# Fitting a minibinder to the helices of Csm2

This site on Csm2, a CRISPR system Cms protein from Eubacteriales, mixes hydrophobic side chains with lysines and arginines. A binder has to cover greasy surface while accommodating the positive charges beside it.

Target sequence: MNRYQGQTGNGYQRQRSNGSKQAAILEAEEIPADYVESAERVMRGLGTEGDNGTLRFKLTTSKIRNIFSMVTDIYNVESRRREPELKQESISALQKMRVRILYDAGREKDAVKSFVEAAHLLQYIKGIGTNREKFINFANYMEALVAYHRYLGGDD

Starting 86-residue minibinder: STDRIRELLRQFKRVFGEDGDNPEFLEFLKYFVKFFIEELEKYEEEFDDEEEEEEFEEGLKEAIIWFAENYGGEGDVERVKELLNQ

Folding the sequences together gives this model.
């Protein structure tokens, strides 16, 4: 039996009531227009002070690049298309990517889970649905995250 | 052995596969199970290291918990924790 919800158009108003005790239902989100600045804030928030003004990250370069490589595989297919909807193969690849992210985050809570939560990766991926342009926006956001991770001091 | 991991995946699918009320949730569950079966098959062919099997199992357990926390309904986290204590 499928339950039918009545709330629409107010997804952005959903807040944690009574602190953090309420179970979170994953909400679809759209990547903001200033996503480059958002990516910088995310990466700066994950880093701790290192040598010579660089930051140290528990998230390694290999871990963020493992996620990014899945994104680029889909991007290589979808950036060459003009259709408004993703190919079925790309939709399937996005679901597999979501699962890989859950697995990696489950294994490495201080490095990967913290990053996934701070960057809202699962929320943004849910927000893609089947929309090709939204996927391209997500890929650009991921590229900015990788760029700032490297720029601020991410090490292998 | 990997028999324990396969049993865990089967029980996880049973816990959530019959109670789903959202087609998108059920499709995601299917990809979740398929992903771990495929990954397990890779480890069975390439790795015979007990430590690597334990790391895989621990990662799977944590992913199951996070799945329930983010995609499950009321009581599903407790059901999952109960499953994982077996």

All structures and binding changes here are computational predictions, not experimental observations.

The starting design is the current lead until a candidate displaces it. Its helices 2 and 3 lie against target Val99, Leu102 and Tyr103. Residues belong to the binder unless marked as the target's.

## Tyrosine 31 to aspartate, phenylalanine 56 to leucine

Do these substitutions bring stronger predicted binding than the current lead's?

Result: No, predicted binding weakens. Tyr31 rests against target Gln95 and Lys96, and Phe56 against target Tyr103. The candidate cannot be placed reliably, but losing either ring could cost packing.

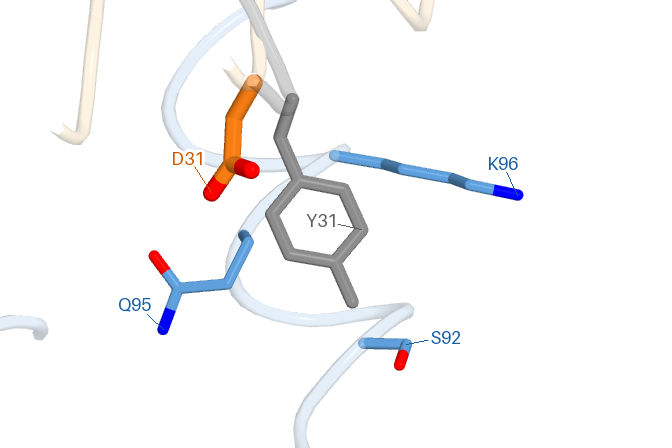
Tyrosine 31 (gray) to aspartate (orange), overlaid on the earlier pose, with target Ser92, Gln95 and Lys96 (blue). Here and below, any dashes link polar atoms that lie close in one sampled model; the discussion ignores those that don't recur across predictions.

## Phenylalanine 32 to isoleucine, phenylalanine 35 to methionine

Imagine changing only these helix 2 residues. How would predicted affinity compare?

Result: Lower predicted affinity. Together, the rings cover target Val99, Arg100, Leu102 and Tyr103. The new pose is uncertain, but both replacements are hydrophobic, suggesting that greasiness alone is insufficient.

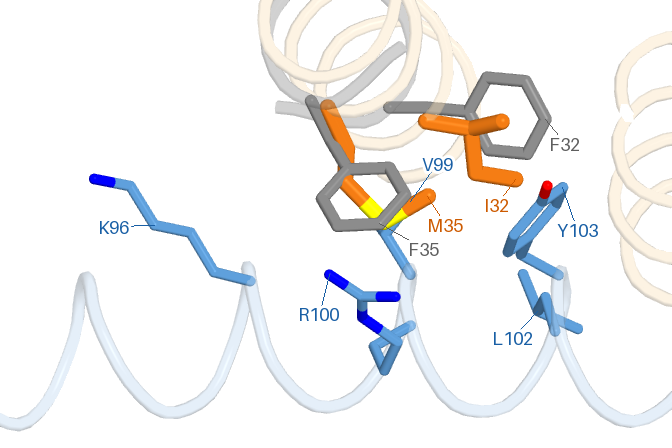
Phenylalanine 32 to isoleucine and phenylalanine 35 to methionine, overlaid on the earlier pose near target Val99 and Tyr103.

## Phenylalanine 35 to alanine

Is this candidate predicted to bind more tightly than the current lead?

Result: No; modelled binding is weaker. No dependable pose emerges. A methyl group probably cannot replace a ring spanning target Val99, Arg100 and Tyr103.

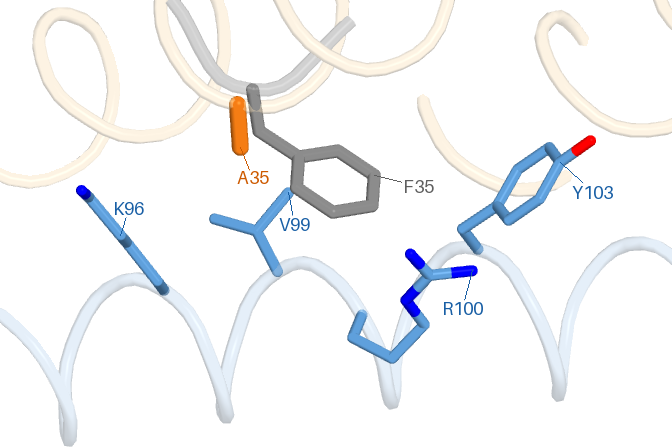
Phenylalanine 35 to alanine, overlaid on the earlier pose beside target Val99, Arg100 and Tyr103.

## Phenylalanine 56 to arginine

Does this helix 3 substitution strengthen predicted binding?

Result: No, computed binding weakens. Phe56 leans on target Tyr103, whereas arginine's placement is unresolved. Its charge may be unwelcome on an already basic surface.

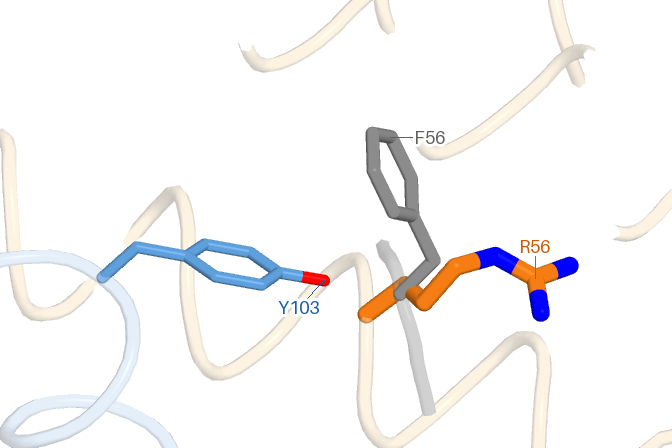
Phenylalanine 56 to arginine, with target Tyr103.

## Tyrosine 43 to proline, glutamate 69 to lysine

Suppose only these residues change. What happens to predicted affinity?

Result: Much lower predicted affinity. Neither original residue touches the target consistently, and the new pose is uncertain, so contacts offer no explanation. Proline may disrupt helix 2, or lysine may repel the target's positive charges.

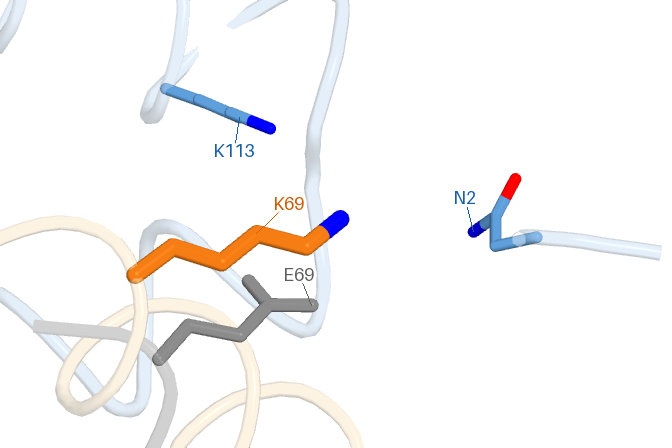
Glutamate 69 to lysine, with target Asn2 and Lys113.

## Glycine 59 to glutamine

Is this candidate expected to hold Csm2 more tightly?

Result: No; predicted binding is weaker. Gly59, in helix 3, only grazes target Tyr103 and Arg107. Glutamine cannot be positioned with confidence and may need more room than exists there.

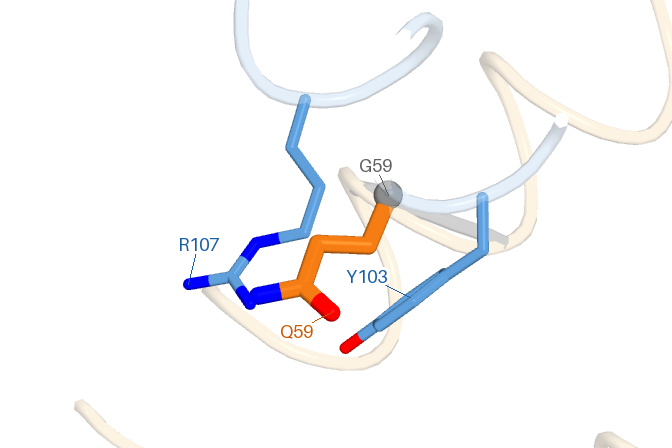
Glycine 59 to glutamine, overlaid on the earlier pose beside target Tyr103 and Arg107.

## Aspartate 21 to leucine, phenylalanine 35 to glutamine

Does this pair produce stronger modelled binding?

Result: No, modelled binding weakens. Asp21, in a loop, has no consistent target partner, and the candidate's contacts are uncertain. Losing Phe35's ring from target Val99 and Tyr103 would echo the alanine result, although either substitution could contribute.

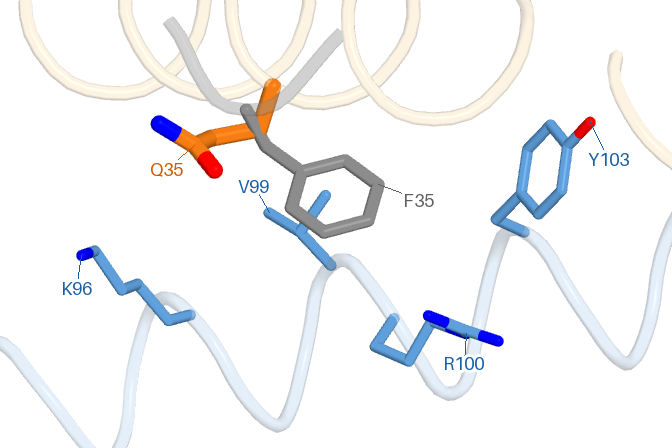
Phenylalanine 35 to glutamine, with target Val99, Arg100 and Tyr103.

## Phenylalanine 32 to histidine

Picture the current lead with just this substitution. How would computed affinity compare?

Result: Far lower computed affinity. Phe32 nestles against target Val99 and Leu102, while the candidate has no trustworthy pose. Burying histidine's polar nitrogens against those hydrocarbon side chains is probably costly.

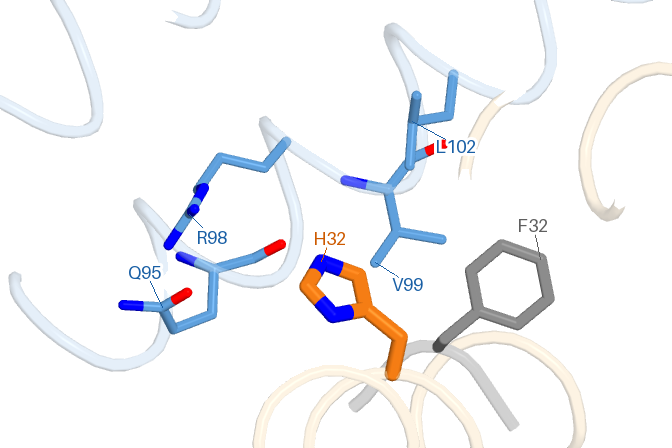
Phenylalanine 32 to histidine, overlaid on the earlier pose near target Val99 and Leu102.

## Alanine 63 to arginine

Does this candidate bind more tightly in the prediction?

Result: No; predicted binding is much weaker. Ala63 sits where helix 3 meets target Leu102. The new arrangement is unresolved, but a long, charged side chain plausibly forces the surfaces apart.

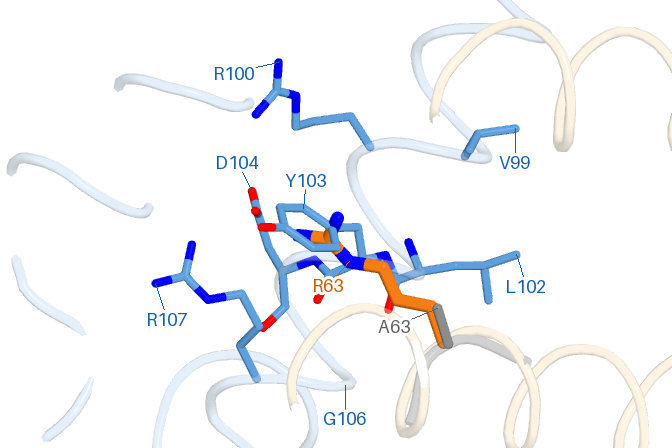
Alanine 63 to arginine, overlaid on the earlier pose near target Leu102, Tyr103 and Arg107.

## Asparagine 22 to isoleucine, phenylalanine 36 to glutamate

Do these substitutions strengthen computed binding?

Result: No, computed binding weakens sharply. Loop residue Asn22 makes no lasting target contact, whereas Phe36 presses on target Tyr103. Burying a charge there is a likely penalty, but the pose is unreliable and neither substitution is tested alone.

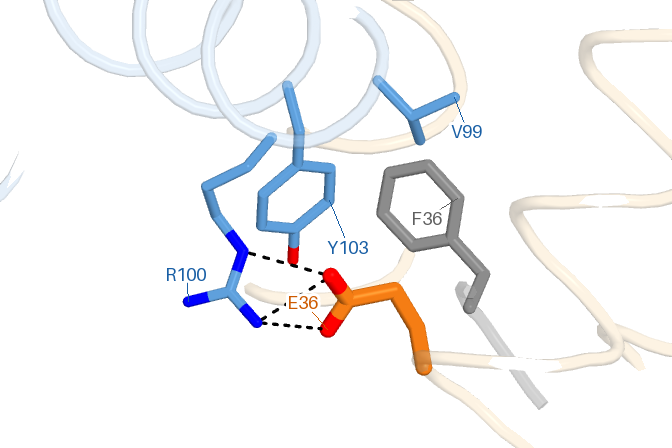
Phenylalanine 36 to glutamate, with target Val99, Arg100 and Tyr103.

## Tryptophan 66 to tyrosine

Imagine exchanging only this helix 3 ring. How would predicted affinity compare?

Result: Higher predicted affinity, making this candidate the current lead. Trp66 contacts target Leu102, Ala105, Lys113, Val116 and Leu122. In a shifted pose, tyrosine keeps both leucines and reaches target Leu26. Glu52 gains a salt bridge to target Arg107, while Glu62 stops packing against target Lys109. The smaller ring may settle more comfortably among the leucines.

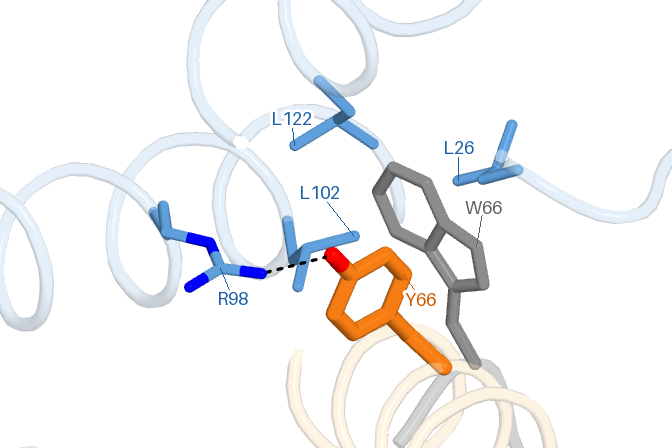
Tryptophan 66 to tyrosine, with the old binder overlaid on the new pose near target Leu26, Leu102 and Leu122.

## Phenylalanine 35 to tyrosine, phenylalanine 56 to leucine

Is this candidate predicted to bind more tightly than the current lead?

Result: No; modelled binding is weaker. Tyr35 retains target Val99 but loses target Arg100 and Tyr103, and Leu56 scarcely reaches the latter. The pose shifts, adding packing by Ala63 and Tyr66 but breaking salt bridges to target Arg100 and Arg107. The added hydroxyl, the lost ring or both may be responsible.

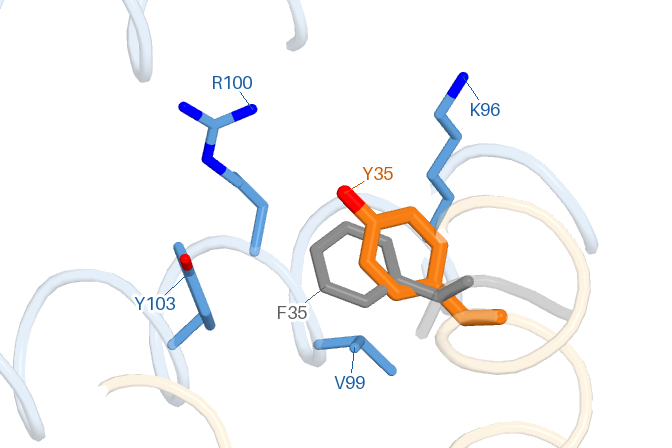
Phenylalanine 35 to tyrosine, with target Val99, Arg100 and Tyr103.

## Phenylalanine 28 to leucine, glutamate 62 to glycine

Does this pair bring stronger predicted binding?

Result: Yes, predicted binding strengthens, and both substitutions carry forward. Position 28, in helix 2, switches from target Val99 to Arg98. Position 62 surrenders its salt bridge to target Lys113 and now only brushes target Gly106. As the binder shifts, Glu24 pairs with target Arg98 and Lys126, and Lys42 leaves the like-charged target Arg100. These gains may outweigh the losses, which include Glu52's salt bridge, but neither substitution can be credited alone.

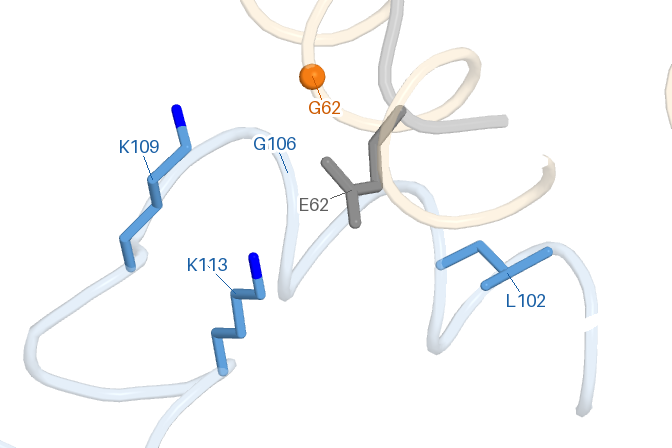
Glutamate 62 to glycine, with target Gly106, Lys109 and Lys113.

## Alanine 63 to leucine, glutamate 69 to valine

Suppose only these helix 3 residues differ. How would modelled affinity compare?

Result: Much lower modelled affinity. Ala63 touches target Leu102, and Glu69 now pairs with target Lys113. The candidate has no convincing pose. Leucine may crowd the interface, as suspected for arginine, while valine cannot form a salt bridge.

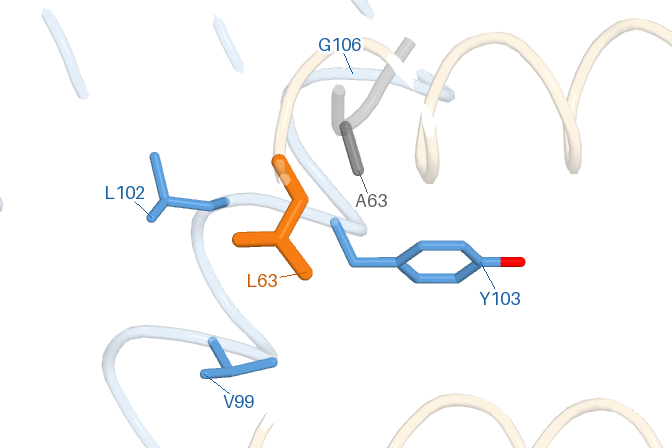
Alanine 63 to leucine, with target Leu102, Tyr103 and Gly106.

## Leucine 8 to isoleucine, arginine 79 to leucine

Is this candidate expected to grip Csm2 more tightly?

Result: Yes, predicted binding is tighter, and both substitutions are kept. Position 8, in helix 1, has no regular target contact before or after. In helix 4, Leu79 lies against target loop residues Tyr12 and Arg14, where arginine had no steady partner. The pose shifts, and Val15, Phe16 and Asp19 also engage that loop. Removing a positive charge may let target Arg14 approach, though isoleucine could contribute indirectly.

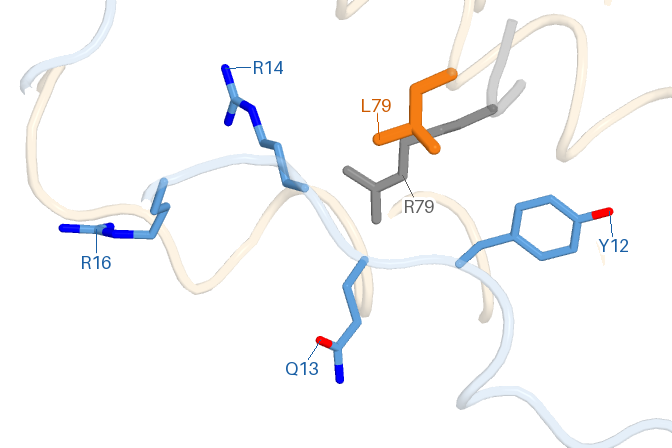
Arginine 79 to leucine, with target Tyr12, Arg14 and Arg16.

## What Csm2 asks of a binder

The best design combines tryptophan 66 to tyrosine, phenylalanine 28 to leucine, glutamate 62 to glycine, leucine 8 to isoleucine and arginine 79 to leucine. It is predicted to bind far better than the start.

Final sequence: STDRIREILRQFKRVFGEDGDNPEFLELLKYFVKFFIEELEKYEEEFDDEEEEEEFEEGLKGAIIYFAENYGGEGDVELVKELLNQ

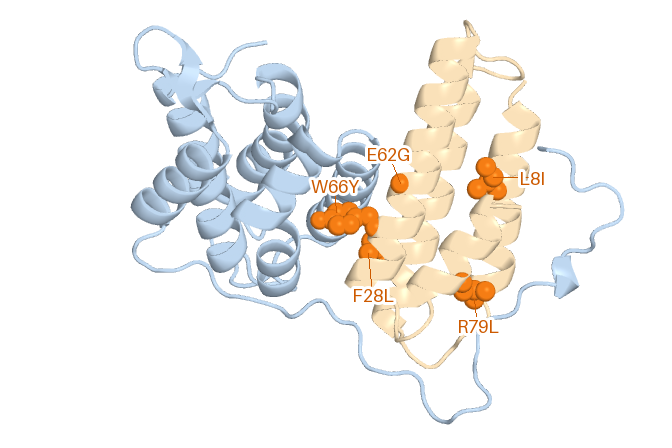
The final complex, with the target pale blue, the binder pale orange and substituted side chains as orange spheres.

The predictions favor phenylalanines at 32, 35 and 36 over target Val99, Leu102 and Tyr103, a retained Phe56, small residues at 59 and 63, and tyrosine over tryptophan at 66. Around this core, the favored design places Asp19, Asp21, Glu24, Glu69 and Asp76 opposite target arginines and lysines. Leu28, Gly62 and Leu79 are supported only by paired substitutions.

The predictions argue against polar or smaller replacements for the central phenylalanines, bulk where helix 3 runs close to the target and, less certainly, proline within helix 2.